The surface this binder covers, on a C2H2-type domain-containing protein from Penicillium, consists mainly of one helical face and the long loop that follows it. The helix presents basic side chains beside small residues, while the loop offers a proline, accessible backbone and an arginine.

The target sequence is: MVRYSQHSSYQWYTAQRSTNGLNLPALLAPDNRGYTPLYQGERFCRASNCGKDTLATSTNNLRKHYASKYPELILNAAEGRPITVEETTAIALYTALRDTYDARVAATVEAAALNKPAILHSPYRDEKAS

The starting design, a 77-residue minibinder, is: SSEEEFEEEVEEKLEEIEEAFENAIDWIDFAFEILKDKKDKFSPKRFRNAIRQIESQVKFLIKYIEELIEIIEKYLQ

All structures and effects on binding described here are computed, not measured. At the outset, the binder's first helix lays W27 across target N60, R63, K64 and A67, flanked by F30 and by a salt bridge from D26 to target K64. Its second helix follows the loop. Substitutions always refer to the binder, and each step starts from the best design so far.

The first step is Q53S, on the second helix, where the glutamine hydrogen-bonds to the backbone of target N76. Predicted affinity is higher, and the substitution is kept. The serine has no steady partner, but binder K45 now pairs with target E72 and binder R48 meets target I74, so the smaller residue may let the helix settle differently.

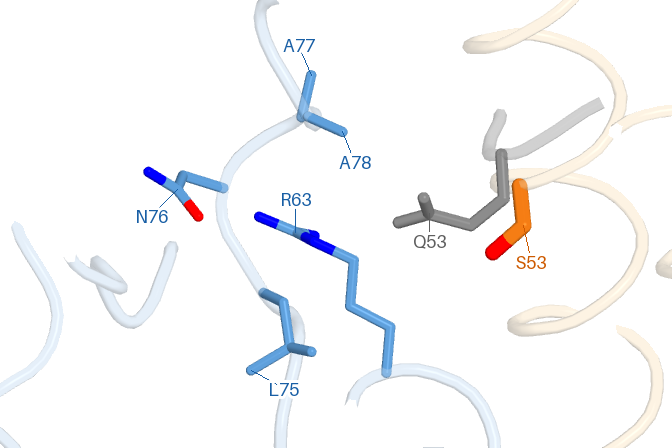
Q53S near target R63 and L75 to A78, with the old side chain gray, the new one orange and target residues blue. Dashes in these pictures mark polar contacts in a single prediction; a bond that most other predictions lack is treated as absent in the text.

Further along that helix, F60N replaces a ring resting on target A78, E79 and G80. The variant comes out ahead in the prediction and is carried forward. The asparagine hydrogen-bonds to the backbone of target A78, suggesting that this stretch suits a polar partner better than an aromatic cover.

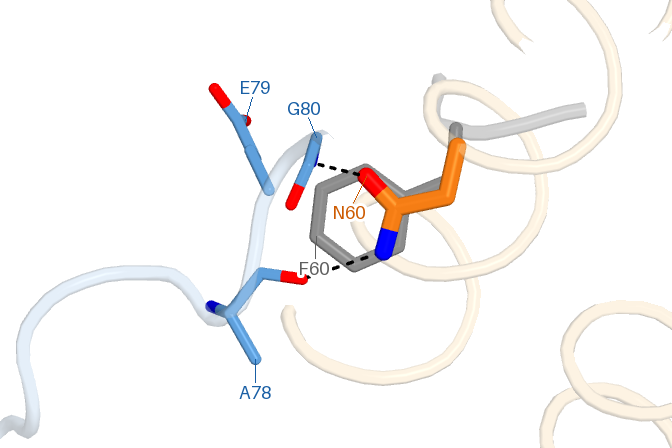
F60N beside target A78, E79 and G80.

K45D+R48L+K59R+N60Y changes that asparagine, along with K45, which lies against target P71 and E72, R48, which touches target I74, and K59, which has no steady contact. Predicted affinity is far lower, and the set is dropped. The binder cannot be placed reliably; losing the backbone bond and putting an acid near target E72 are both plausible causes.

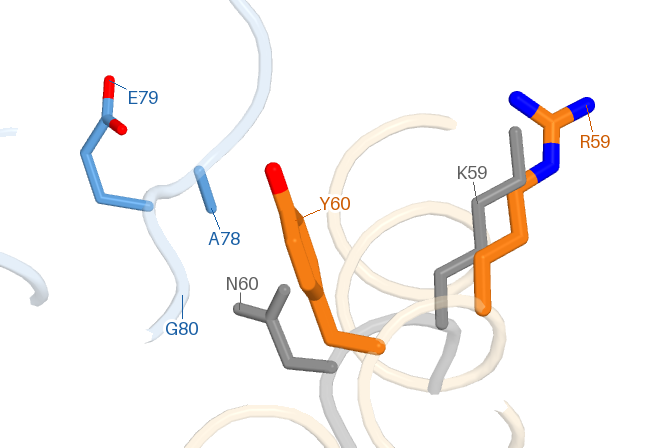
N60Y and K59R with target A78, E79 and G80.

In E16A+N23S+K45R, the first helix gives up a glutamate grazing target R81 and an asparagine against target N60, while the lysine by target P71 and E72 becomes arginine. This underperforms badly in silico. With no trustworthy model of the complex, the loss cannot be traced to any one contact.

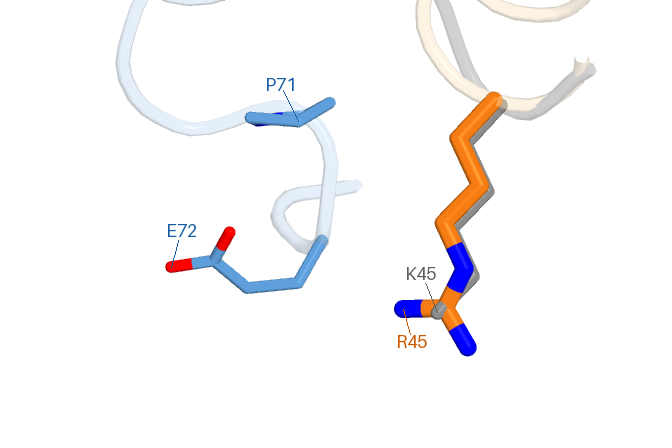
K45R beside target P71 and E72.

Next comes E18I+N49I+S53E. Of the old residues only N49 steadily engages the target, touching its A67 and bonding to its P71 backbone. The combination is predicted to bind more tightly and becomes the best design so far. Binder I49 sits against target A67 and P71, E53 forms a salt bridge with target R63, and I18 has no steady contact. Nonpolar packing and charge pairing may together outweigh the contacts lost, including binder S56's bond to target A78.

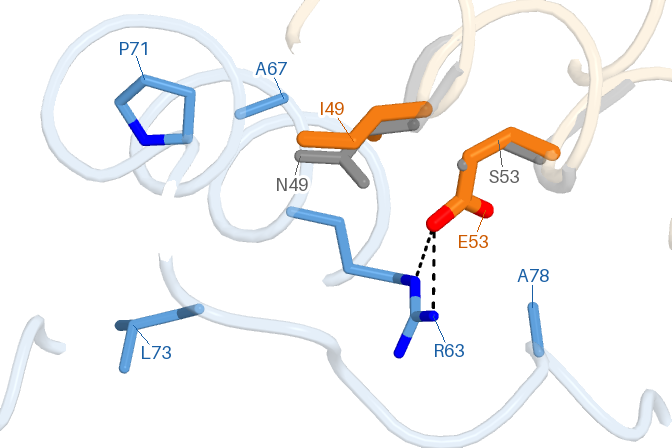
N49I and S53E among target R63, A67, P71, L73 and A78.

E53V alone replaces the acid paired with target R63 with a short, branched, nonpolar side chain. It falls far behind in the prediction, leaving no dependable binding mode. The salt bridge probably matters, although serine served earlier without it, so valine's shape or poor fit to a helix may add to the cost.

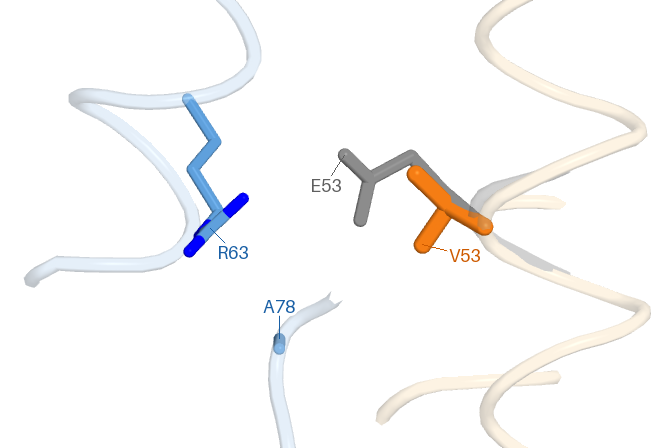
E53V with target R63 and A78.

E16R+R46K+R52K+E53F alters four contacting residues: E16 pairs with target R3 and R81, R46 lies along target A67, S68 and P71, R52 touches target Y35, and E53 pairs with target R63. Binding is predicted to be much weaker, and the placement is uncertain. Removing two acids from a basic surface is a likely reason.

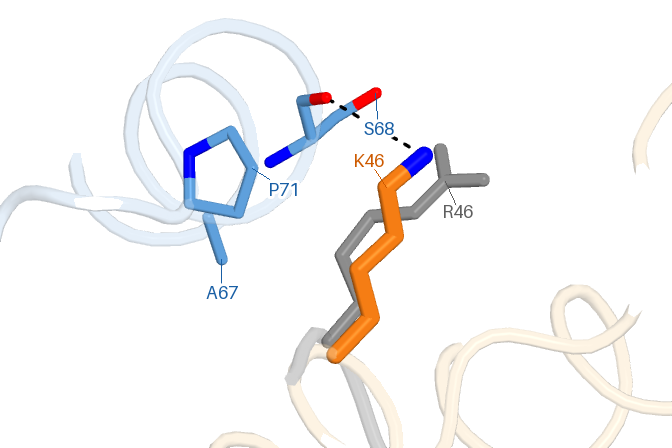
R46K near target A67, S68 and P71.

E53K reverses the charge of the residue bridging to target R63. Predicted affinity is much lower. No convincing complex emerges, but repulsion between lysine and arginine would fit, and the valine result likewise favors an acid here.

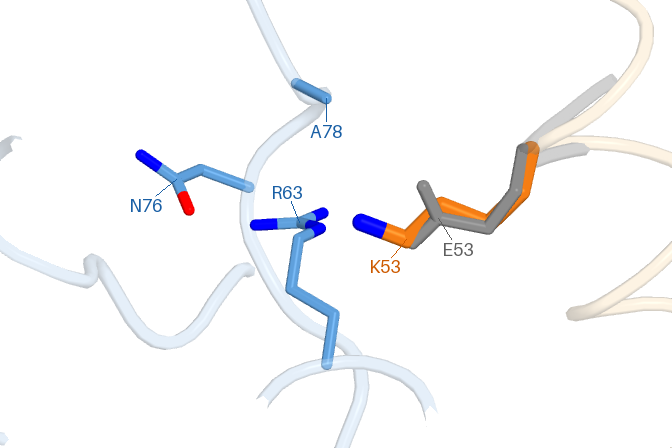
E53K laid onto the earlier design's pose, with target R63, N76 and A78.

E16K+D26L+R46N replaces the acid facing target R3 and R81, the aspartate bonded to target N60 and K64, and the arginine bonded to the backbone of target S68. The variant underperforms severely in silico and has no well-defined position. Again two acids are lost opposite basic residues, which may explain it, though the shorter residue at 46 could contribute.

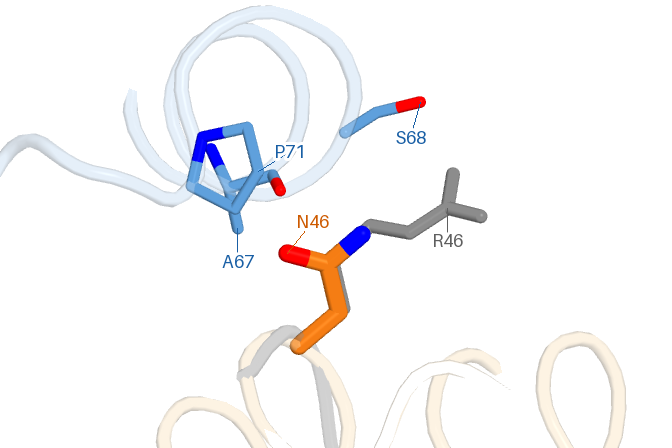
R46N superimposed on the earlier design's pose, near target A67, S68 and P71.

S56A removes the hydroxyl from a serine that now only brushes target A77 and A78. Predicted affinity is essentially unchanged, so serine stays. The alanine rests on target A78, while contacts elsewhere with target K64 and Y35 lapse; the hydroxyl appears dispensable.

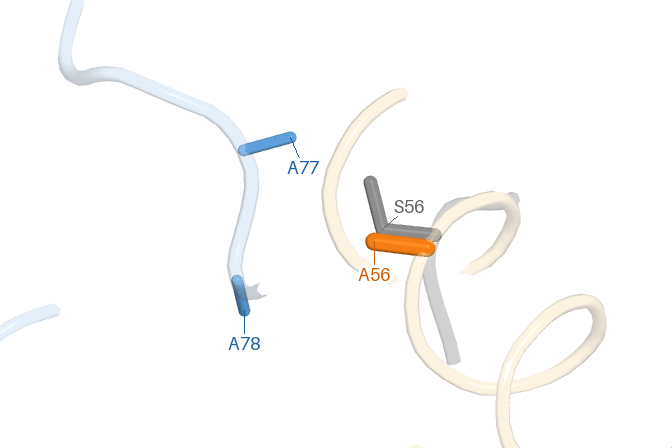
S56A beside target A77 and A78.

R46V shortens the side chain that spans target A67, S68 and P71 and bonds to the S68 backbone. It is predicted to bind more weakly and is not kept. Valine reaches only target P71, suggesting that length and a hydrogen-bond donor are useful at the end of the target helix.

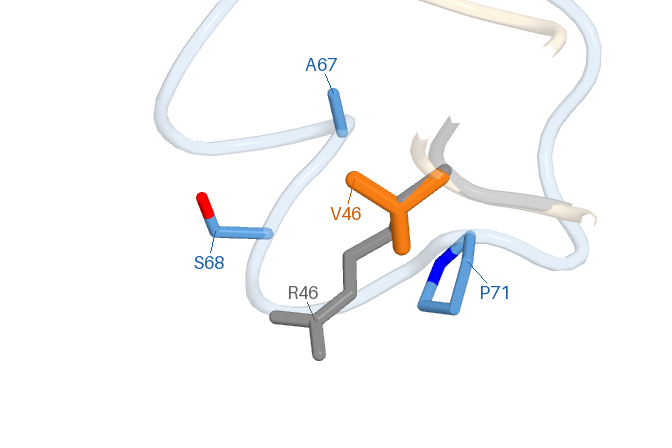
R46V with target A67, S68 and P71.

R46A+E53R+S56N changes the same arginine, the acid opposite target R63 and the serine skimming target A77 and A78. The prediction puts it far behind. Its contacts cannot be read with confidence, but it combines two likely liabilities already seen singly, a short residue at 46 and a positive charge at 53.

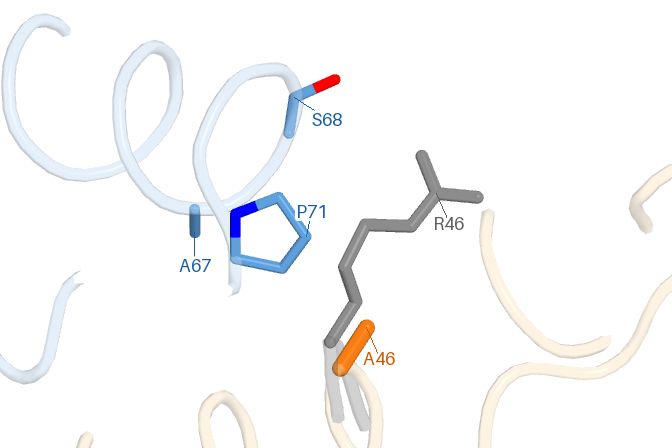
R46A placed on the earlier design's pose, with target A67, S68 and P71.

R46K now appears alone, exchanging the arginine along target A67, S68 and P71 for another long base. The designs come out about level in the prediction, and arginine remains. Lysine preserves the bond to target S68's backbone and the contact with P71, probably supplying what valine lacks. It is thus an unlikely sole cause of the earlier four-substitution loss.

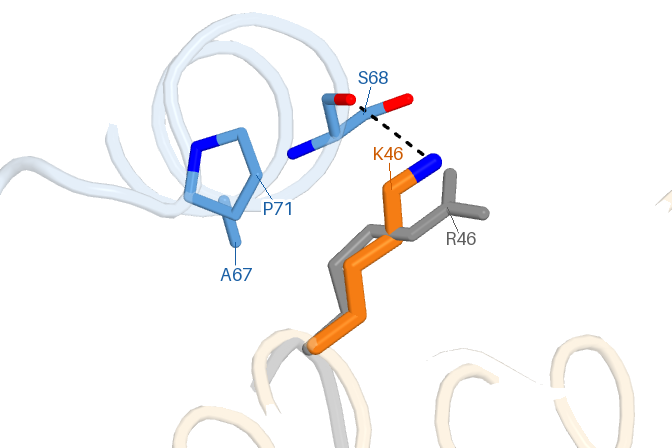
R46K against target A67, S68 and P71.

Y64F takes the hydroxyl from a second-helix tyrosine that lies against target R81 and bonds to its backbone. Predicted affinity hardly moves, and the change is not adopted. The ring now touches target G80 without that bond, which therefore seems to add little.

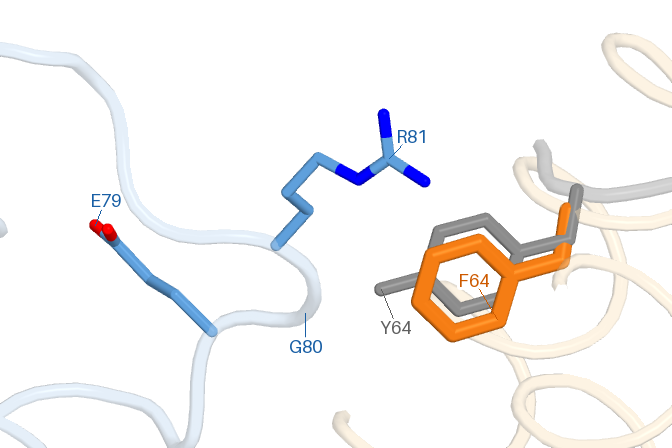
Y64F near target E79, G80 and R81.

Y64E trades the same tyrosine on target R81 for an acid. This too performs about the same in silico, leaving the best design so far unchanged. The glutamate only grazes target R81, while binder N60 gains contact with target E79 and G80, perhaps compensating for the ring.

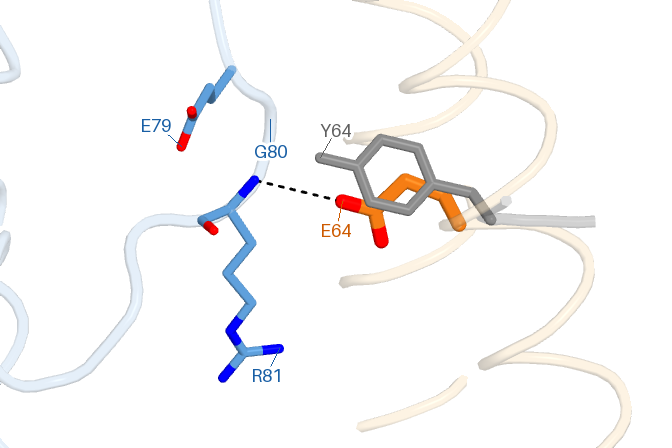
Y64E near target E79, G80 and R81.

E16D+K45L+R46K+Y64S shortens the acid paired with target R3 and R81, and replaces the lysine skimming target P71, the arginine bonded to target S68 and the tyrosine on target R81. It outperforms the best design so far in silico, and all four are kept. Binder D16 still pairs with target R81, K46 holds the backbone bond, L45 remains marginal and S64 has no steady contact. Binder E12 and N60 gain packing against target R81 and G80 respectively, while R52 leaves target Y35. A closer fit along the loop is possible, but no single substitution can take the credit.

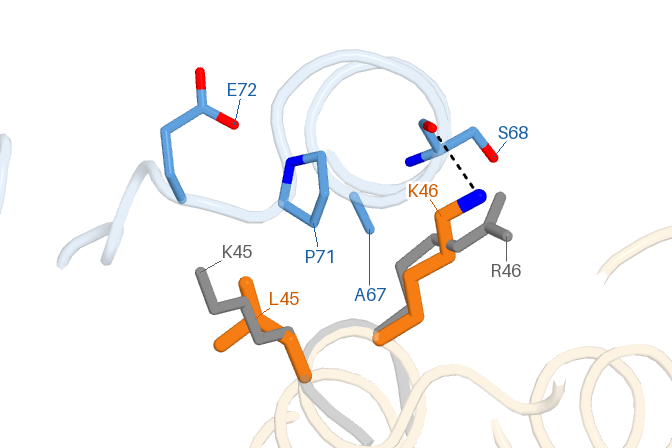
R46K and K45L with target A67, S68, P71 and E72.

E12Y+S56M+N60S replaces an acid bridging to target R3 and R81, the serine near target A77 and A78, and the asparagine bonded to the backbone of target A78 and G80. Predicted affinity is far lower, and the set is discarded. Binder Y12 touches target R3 and M56 touches target A77, but S60 scarcely reaches the loop. The new packing apparently cannot replace the lost salt bridges and hydrogen bonds.

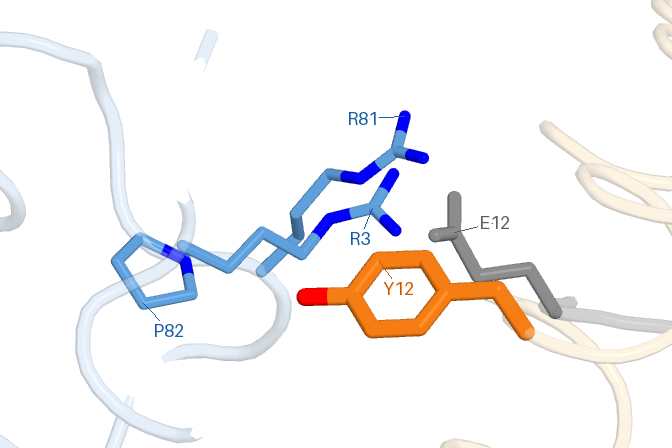
E12Y beside target R3, R81 and P82.

The best design overall carries E16D+E18I+K45L+R46K+N49I+Q53E+F60N+Y64S. It is predicted to bind far more tightly than the start, with a confidently modelled interface.

Its sequence is: SSEEEFEEEVEEKLEDIIEAFENAIDWIDFAFEILKDKKDKFSPLKFRIAIREIESQVKNLIKSIEELIEIIEKYLQ

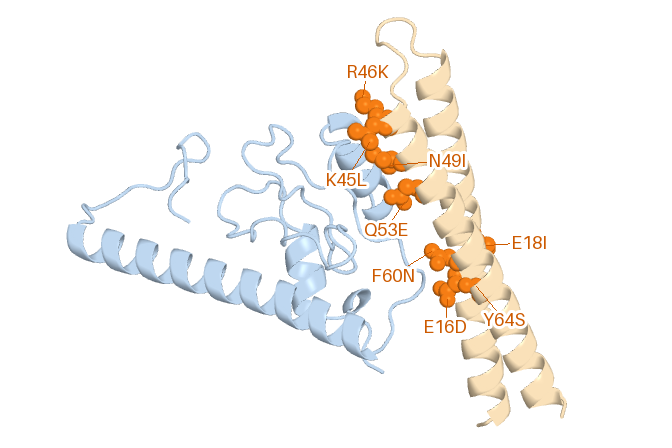
The final complex, with the target pale blue, the binder pale orange and side chains that differ from the start as orange spheres.

The predictions favor a binder that meets this target's basic residues with acids: E53 for target R63, D26 for target K64, and E12 and D16 for target R81, with E12 also reaching target R3. Binder W27 and F30 cover the target helix, though neither was varied, with N23 alongside, and nonpolar I49 lies over target A67 and P71. Target backbone is best met by hydrogen-bonding side chains, lysine or arginine at binder position 46 and asparagine at binder position 60. Position 64 is tolerant, and 56 accepts serine or alanine. The predictions argue against valine or a positive charge at 53, a short nonpolar residue at 46 and phenylalanine at 60. They also disfavor removing the first helix's contacting acids, although that evidence comes only from combined substitutions.